# Changes to a minibinder against a YbaK/aminoacyl-tRNA synthetase-associated domain-containing protein

The target is a YbaK/aminoacyl-tRNA synthetase-associated domain-containing protein.

Target sequence: MVLREYTQRHRLDAVAPADYHRHLPEQVARGLPSAELVVFRVADEHSDTAAFSARYGFGLEDCANTLVLRYKRDGAEGYAAVVNLGSRRLDVNGAVKALLGARRLSFAAREVATELTGMQFGGITAFGLPEGMPLLVDAAVFERPLVVMGAGVRETKLLLSPALLKDLPGVVVAELSEAG

Starting binder sequence: SKRAELFKLMVKDNRAYNKWSAYDDSGDVDPDELERLEDEVDKAMDDVIDYAHDNGMMFILSPVSAEDADKWLKSQ

Predicted structure:
């Protein structure tokens, strides 16, 4: 259906499943669903926002960002991941804070996010997150037929139906963003 | 660069959160000071979100390079 067409139309450098271990962190490769998805490589010259969009034709509305947040609840610190579209404004001080039961939120420090996930900053993804880390997905993500996501390293991305995110352990879907 | 500026805002957010959290944990809090620190955390988070949104940044691609982050941290 849509995946094969997108791979050809956007000239994606697709990675065969037998080669996933060469292009993905182990925890990400193990976390991928068995359903059809595309793992593709992105050359360094195409890794920034403008170059990526020019080369592949994906915009902010196609990209589902995974952000690591730090929060305090009942005197204890925690970390959570939130997935939202680049085209939408995440409601961090309202909806996200309320859903986590957090008194206040911050973005996790770069070093902490990479240490907790075992993933490169800029490549963080919902697949292969540490056991027990809360995962929130903004409802608007599911309005897209396909999304581009990180794959745990900067040079590899995922193209997939967002429906696959609903199968992730412990995922919570809620309205967490505003139209931008 | 826009990525370096975004990183600066993220660091500012972390510092605001740390300051609030340390004050809150002190156990000897003035309600007015607590509210001011909470407002600083909320603003710092909004500044990150607004900057990224206003500049069309996609976090999954490389919102802050390690090189830019290192440069900024060393300049502090």
């Amino acid at each position: 259906m849509v995946l094969r067409e997108y791979t050809q139309r956007h000239r994606l450098d697709a990675v065969a499943p037998a080669d996933y271990h060469r292009h993905l962190p182990e925890q990400v490769a193990r976390g991928l669903p068995s359903a059809e998805l595309v793992v593709f490589r992105v050359a360094d010259e195409h890794s920034d926002t403008a170059a990526f969009s020019a080369r592949y034709g994906f915009g902010l509305e196609d990209c589902a960002n995974t952000l690591v947040l730090r929060y305090k609840r009942d005197g204890a610190e925690g970390y959570a991941a939130v997935v939202n579209l680049g085209s939408r404004r995440l409601d961090v001080n309202g909806a996200v804070k309320a859903l986590l039961g957090a008194r206040r939120l911050s973005f996790a420090a770069r070093e902490v996010a990479t240490e907790l996930t075992g993933m490169q900053f800029g490549g963080i993804t919902a697949f292969g997150l540490p056991e027990g880390m809360p995962l929130l997905v903004d409802a608007a993500v599911f309005e897209r037929p396909l999304v581009v996501m990180g794959a745990g390293v900067r040079e590899t991305k995922l193209l997939l139906s967002p429906a696959l995110l609903k199968d992730l352990p412990g995922v919570v879907v809620a309205e967490l963003s505003e139209a931008g | 660069s826009k990525r370096a500026e975004l990183f600066k805002l993220m660091v500012k957010d972390n510092r605001a959160y740390n300051k609030w959290s340390a004050y809150d944990d002190s156990g000897d809090v003035d309600p007015d000071e607590l509210e001011r620190l909470e407002d600083e955390v909320d603003k710092a988070m909004d500044d990150v979100i607004d900057y990224a949104h206003d500049n069309g940044m996609m976090f999954i691609l490389s919102p802050v390079s390690a090189e830019d982050a290192d440069k900024w941290l060393k300049s502090q």

All structures and binding outcomes described here are computational predictions, not measurements.

## Candidate 1: p.Ser65Thr

For the p.Ser65Thr variant, predicted affinity stays about level with the starting design, which remains the current lead. Binder position 65 lies in a loop, where neither serine nor threonine makes a lasting contact with the target.

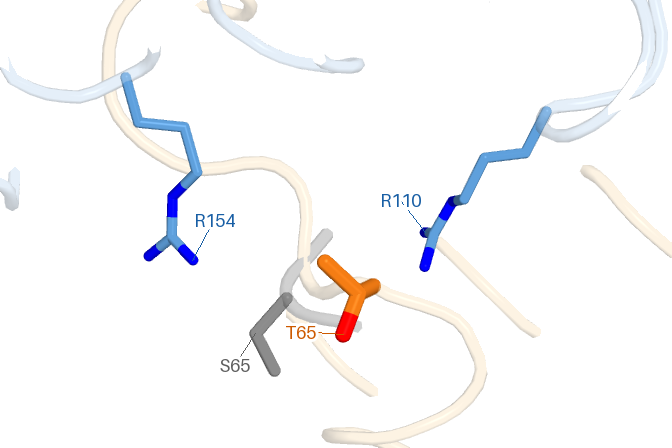
The p.Ser65Thr change, with the old side chain in gray, the new one in orange and target Arg110 and Arg154 in blue. Throughout, dashed lines are the polar contacts of just the one model drawn; the text follows the consensus of the predictions, so the two can differ.

## Candidate 2: p.Asp13Met and p.Tyr17Leu

Once p.Asp13Met and p.Tyr17Leu are introduced, the modelled interaction weakens, and the pair is discarded. In binder helix 1, Asp13 hydrogen-bonds to target Ser106 and the Phe107 backbone, whereas methionine only rests against Phe107. Binder Tyr17 lies across target Arg70, Tyr71 and Arg104 to Ser106 and hydrogen-bonds to the Lys72 backbone. The smaller leucine reaches only Arg104.

The binder shifts, and its Asn14 and Asn18 also lose hydrogen bonds. New contacts from helix 2 apparently fail to compensate, though the cost cannot be assigned to either change alone.

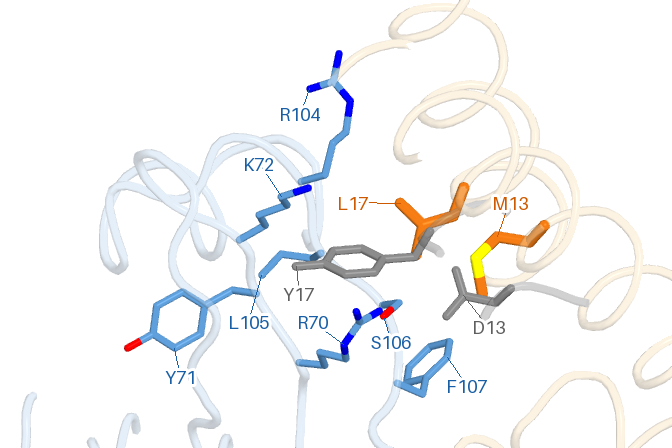
The p.Tyr17Leu and p.Asp13Met changes beside target Arg70 to Lys72 and Arg104 to Phe107.

## Candidate 3: p.Trp20Gln and p.Met57Glu

Together, p.Trp20Gln and p.Met57Glu leave predicted affinity much as it is, and neither is kept. In helix 1, binder Trp20 lies against target Lys72, Arg103 and Arg104. Glutamine retains only Arg104 but adds a hydrogen bond to it. In helix 3, binder Glu57 hydrogen-bonds to target Thr49, which methionine only grazes. The new polar contacts may offset the lost packing.

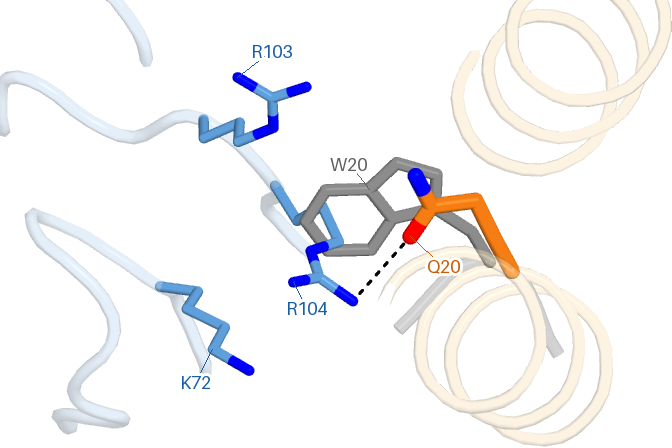
The p.Trp20Gln change beside target Lys72, Arg103 and Arg104.

## Candidate 4: p.Val48Thr

Under p.Val48Thr, the computed interface becomes neither clearly stronger nor weaker, so valine stays. Both residues contact target Phe107 from binder helix 2. Threonine has the same branched shape as valine, which probably explains why it is tolerated.

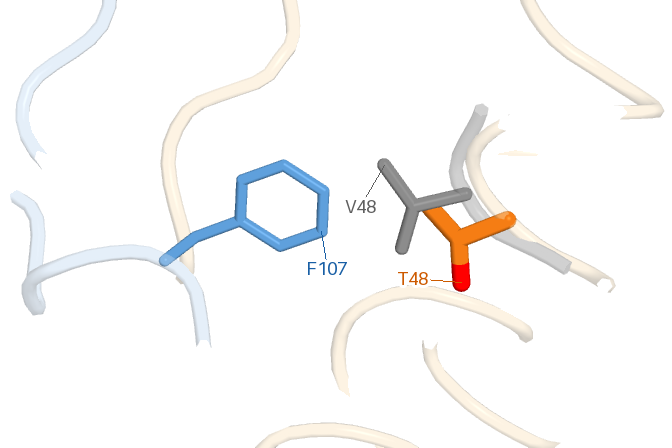
The p.Val48Thr change beside target Phe107.

## Candidate 5: p.Leu61Arg and p.Ser65Ala

In predicted binding, p.Leu61Arg with p.Ser65Ala is neither a gain nor a loss, and the current lead stands. Binder Leu61, in helix 3, contacts target Thr49 and Phe52. Arginine instead meets target Phe121 and brings its positive charge near target Arg154, which may cancel any benefit. Binder position 65 still has no stable partner.

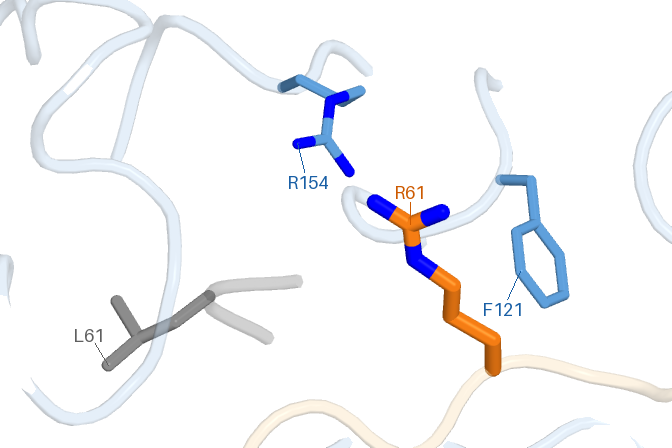
The p.Leu61Arg change near target Phe121 and Arg154, with the old binder overlaid on the new pose.

## Candidate 6: p.His53Phe and p.Phe59Gln

The candidate carrying p.His53Phe and p.Phe59Gln is a predicted improvement and becomes the current lead. In helix 2, binder Phe53 keeps the contacts of histidine with target Arg89 and Gly180 and adds Arg88. A nonpolar ring plausibly suits the hydrocarbon stems of these arginines. In helix 3, binder Gln59 contacts target Leu60, giving up Asn65 and Leu67.

The binder settles into a new pose, in which the backbones of its Met58 and Leu61 hydrogen-bond to target Asn65, while its Asp13 and Asn14 lose their bonds to the target Phe107 backbone. Either change, or the two together, could account for the gain.

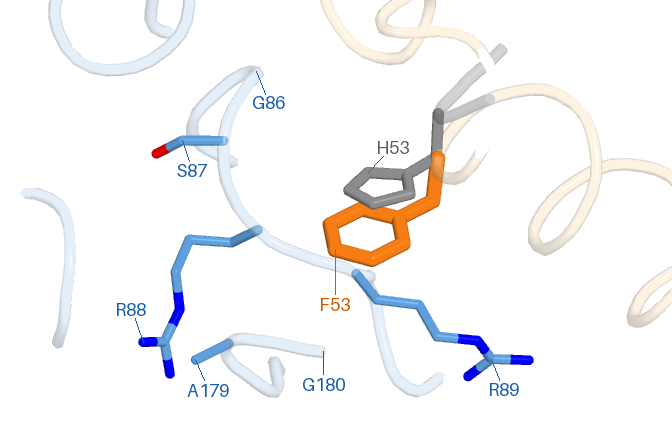
The p.His53Phe change beside target Gly86 to Arg89, Ala179 and Gly180.

## Candidate 7: p.Asp46Ser and p.Ser62Ala

For the variant with p.Asp46Ser and p.Ser62Ala, computed affinity stays roughly level, and neither change is retained. In helix 2, binder Ser46 keeps the hydrogen bond to target Asn93 but loses the salt bridge to Arg89. Binder Asp54 picks up that arginine, perhaps making up the loss. In helix 3, binder Ala62 touches target Phe121 just as serine does.

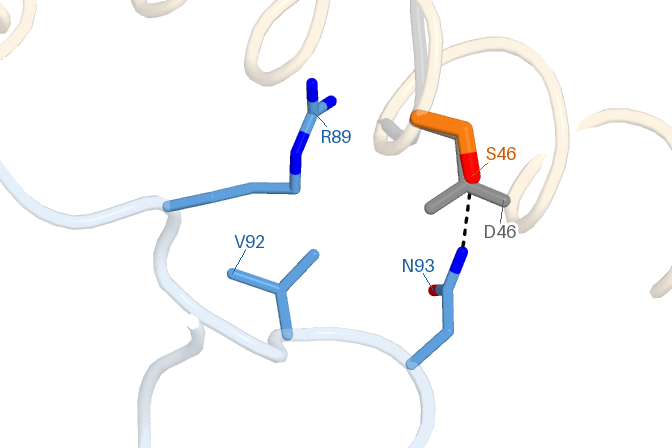
The p.Asp46Ser change beside target Arg89, Val92 and Asn93.

## Candidate 8: p.Asp42Asn

Once p.Asp42Asn is introduced, the predicted interaction weakens, so aspartate stays. Binder Asp42, in helix 2, lies against target Arg104 and forms a salt bridge with it. Asparagine keeps the contacts with target Asn93 but leaves Arg104 and hydrogen-bonds to Lys97. Farther off, binder Leu61, Val64 and Ser65 lose hydrogen bonds to the target. Because the two side chains are nearly identical in size, the missing charge is the likely cause.

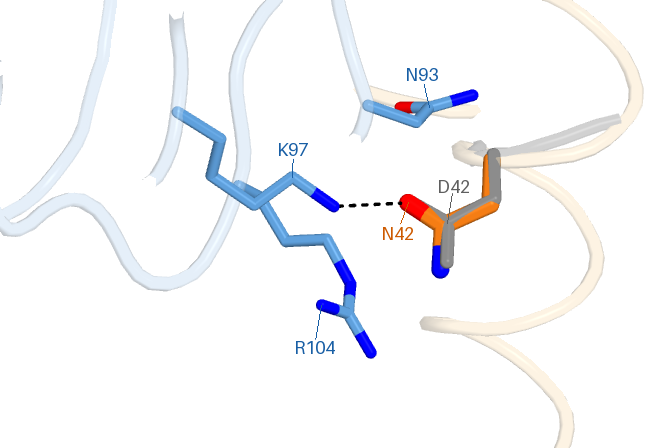
The p.Asp42Asn change among target Asn93, Lys97 and Arg104.

## Candidate 9: p.Glu38Val and p.Asp42Glu

Combining p.Glu38Val and p.Asp42Glu greatly weakens predicted affinity, and both helix 2 changes are dropped. Binder Glu38 forms salt bridges with target Arg103 and Arg104 and a backbone hydrogen bond to Arg104, whereas valine merely touches Arg104. Binder Glu42 keeps its charge but pairs with target Lys97 instead of Arg104.

The changes are not separated, but stripping both acidic partners from target Arg104 would explain a larger loss than that of p.Asp42Asn.

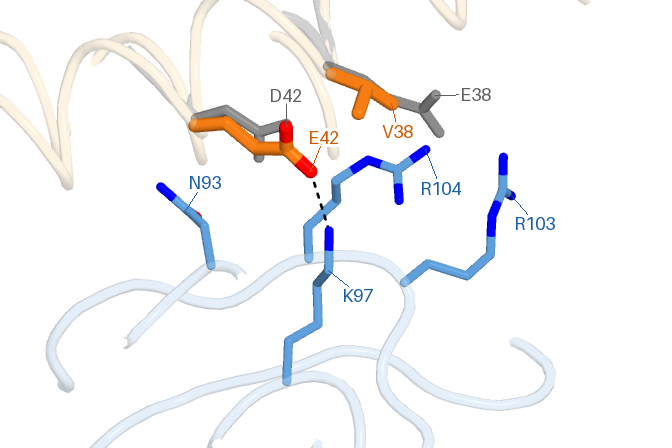
The p.Asp42Glu and p.Glu38Val changes beside target Asn93, Lys97, Arg103 and Arg104.

## Candidate 10: p.Tyr51Phe

Under p.Tyr51Phe, the interface is expected to be about as strong as before, and tyrosine stays. Neither ring at this helix 2 position engages the target consistently, so removing the hydroxyl appears to cost nothing.

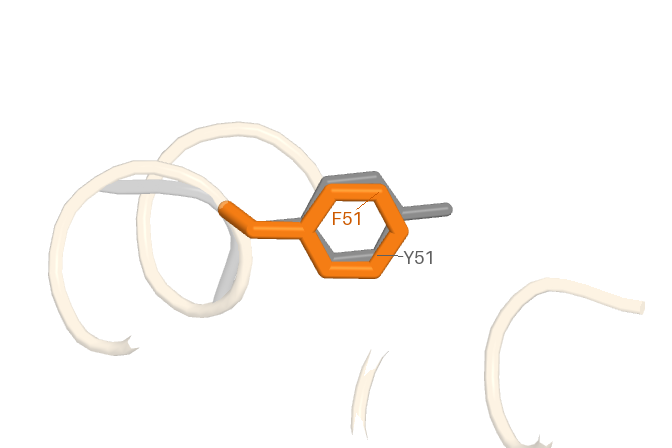
The p.Tyr51Phe change, with no target residue near enough to draw.

## Candidate 11: p.Phe53Gln

In modelled binding, p.Phe53Gln is a step backward from the current lead and is not adopted. Glutamine hydrogen-bonds to the backbone of target Ser87 and Arg89 but no longer contacts Arg88, and binder Leu61 loses its backbone bond to target Asn65. This suggests that nonpolar packing against this target loop is worth more than added hydrogen bonds, which must compete with water.

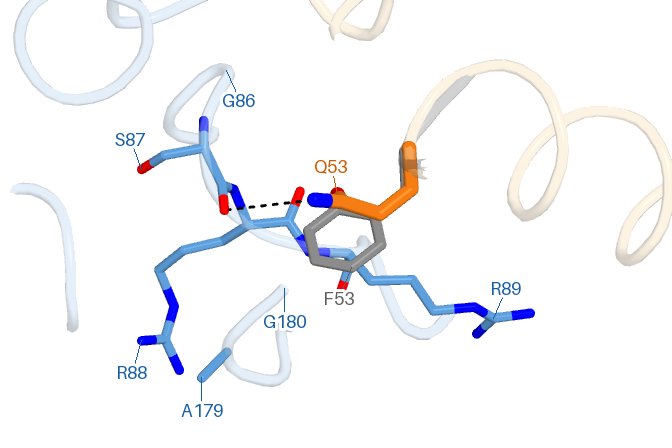
The p.Phe53Gln change beside target Gly86 to Arg89, Ala179 and Gly180.

## Candidate 12: p.Pro63Gln

The p.Pro63Gln candidate is a computed improvement and becomes the current lead, retaining Phe53 and Gln59. Binder Pro63, in helix 3, rests on target Ala109, Arg110 and Ala113, while glutamine only brushes Arg110, Phe121, Gly122 and Arg154. These contacts do not explain the gain.

Removing the rigid proline may let the backbone settle differently. Elsewhere, binder Asn14, Phe53 and Gln59 gain contacts with target Arg70, Ser87 and Asn65, respectively, although other contacts disappear.

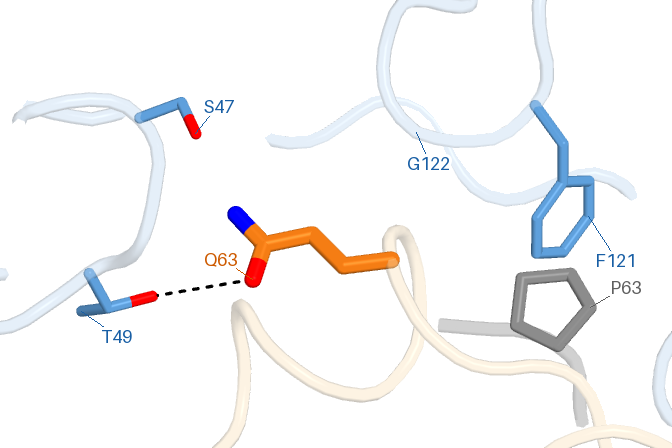
The p.Pro63Gln change near target Ser47, Thr49, Phe121 and Gly122, with the old binder overlaid on the new pose.

## Candidate 13: p.Phe53Ile and p.Glu67Asp

With p.Phe53Ile and p.Glu67Asp, predicted affinity stays near that of the current lead, which is retained. Binder Ile53 still covers target Ser87 to Arg89 and Gly180, losing only Ala179. Given the glutamine result, hydrophobic character seems to matter more here than an aromatic ring. In helix 4, binder Asp67 loses touch with target Ala109 and stays near the like charge of Glu111.

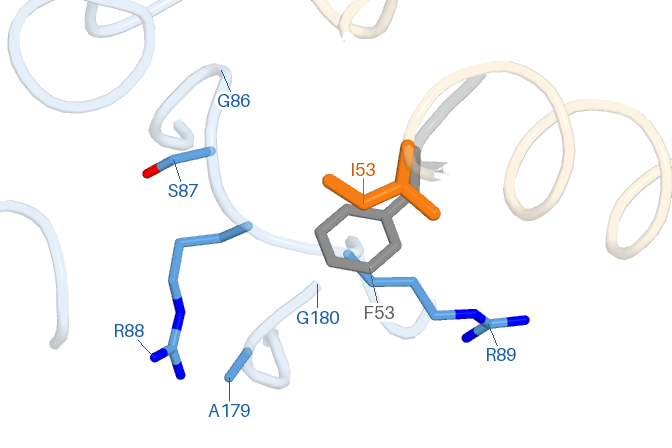
The p.Phe53Ile change beside target Gly86 to Arg89, Ala179 and Gly180.

## Candidate 14: p.Glu38Asp

The p.Glu38Asp change leaves modelled affinity essentially as it is and is not carried forward. The shorter acid loses the salt bridge to target Arg103 but preserves every contact with Arg104. This points to Arg104 as the more important partner, in line with the losses in candidates 8 and 9.

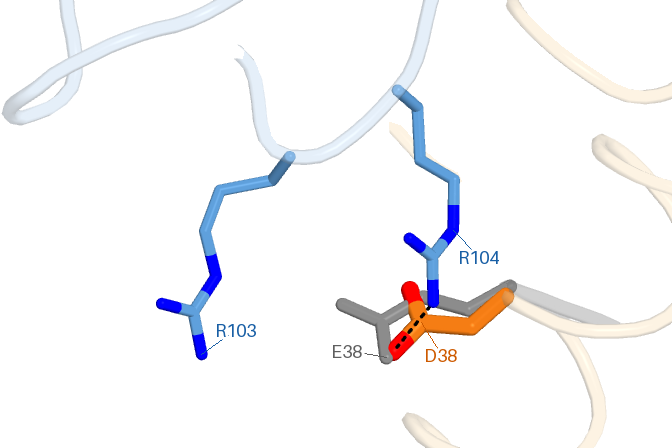
The p.Glu38Asp change beside target Arg103 and Arg104.

## Candidate 15: p.Trp20Tyr

Under p.Trp20Tyr, the predicted interface keeps about the same strength, and tryptophan stays. Tyrosine still lies against target Lys72 and Arg104 but misses Arg103. As with glutamine earlier, the full bulk of tryptophan seems unnecessary at this helix 1 position.

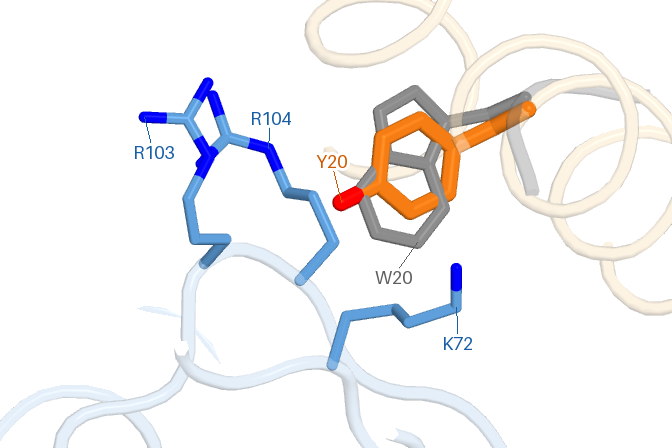
The p.Trp20Tyr change beside target Lys72, Arg103 and Arg104.

## Candidate 16: p.Leu34Glu

In computed binding, p.Leu34Glu is neither a clear gain nor a loss, and the current lead stands. Binder Leu34, in helix 2, hardly reaches target Arg103, whereas glutamate forms a salt bridge with it. The cost of taking both charges partly out of water may offset their attraction.

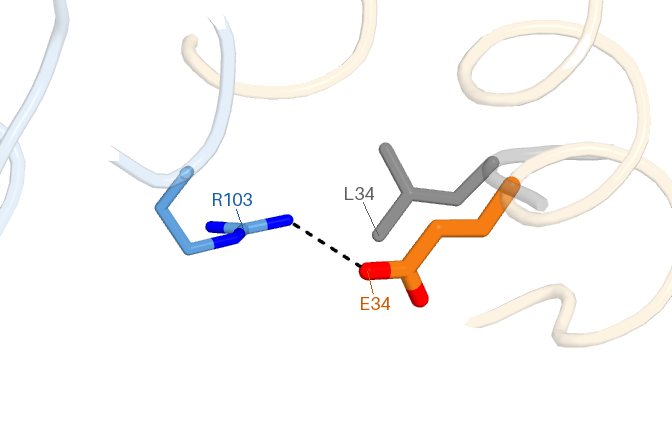
The p.Leu34Glu change beside target Arg103.

## Final design: p.His53Phe, p.Phe59Gln and p.Pro63Gln

The best design is candidate 12, which carries these three changes. It is predicted to bind far better than the starting design, and its interface is modelled with confidence.

Final binder sequence: SKRAELFKLMVKDNRAYNKWSAYDDSGDVDPDELERLEDEVDKAMDDVIDYAFDNGMMQILSQVSAEDADKWLKSQ

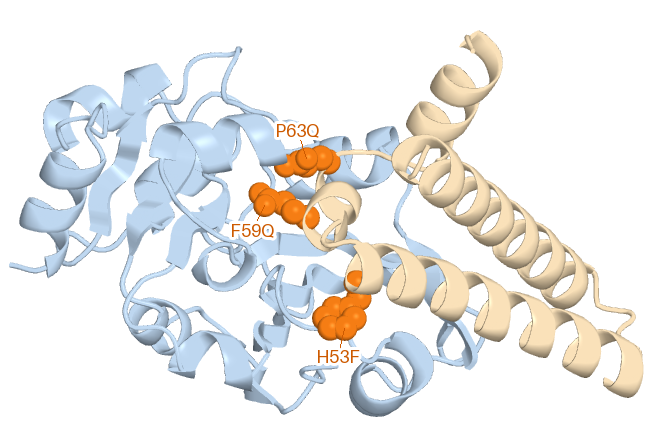
The final complex, with the target in pale blue, the binder in pale orange and the side chains that differ from the start as orange spheres.

## What the predictions favor

The predictions favor acidic residues in binder helix 2 that reach target Arg104: aspartate at position 42 and either glutamate or aspartate at 38. Binder position 53 is best filled by a sizeable hydrophobic side chain, phenylalanine or isoleucine, against target Ser87 to Arg89. Glutamine is preferred to proline at binder position 63, while Gln59 is supported only in combination with the change at 53. In binder helix 1, Asp13 and Tyr17 are best kept as a pair, supplying hydrogen bonds and broad packing on the target strands around Arg70 and Ser106.

Binder Met45 and Ile49 add nonpolar contact around target Val92, but their importance is untested. Binder positions 20, 34, 46, 48, 51, 57, 61, 62, 65 and 67 tolerate the changes tried, several only as part of a pair.

The predictions argue against losing salt bridges to target Arg104, replacing binder Asp13 and Tyr17 together with aliphatic residues, and placing a polar residue such as glutamine at binder position 53. Simply adding a hydrogen bond or salt bridge does not reliably improve predicted binding to this target.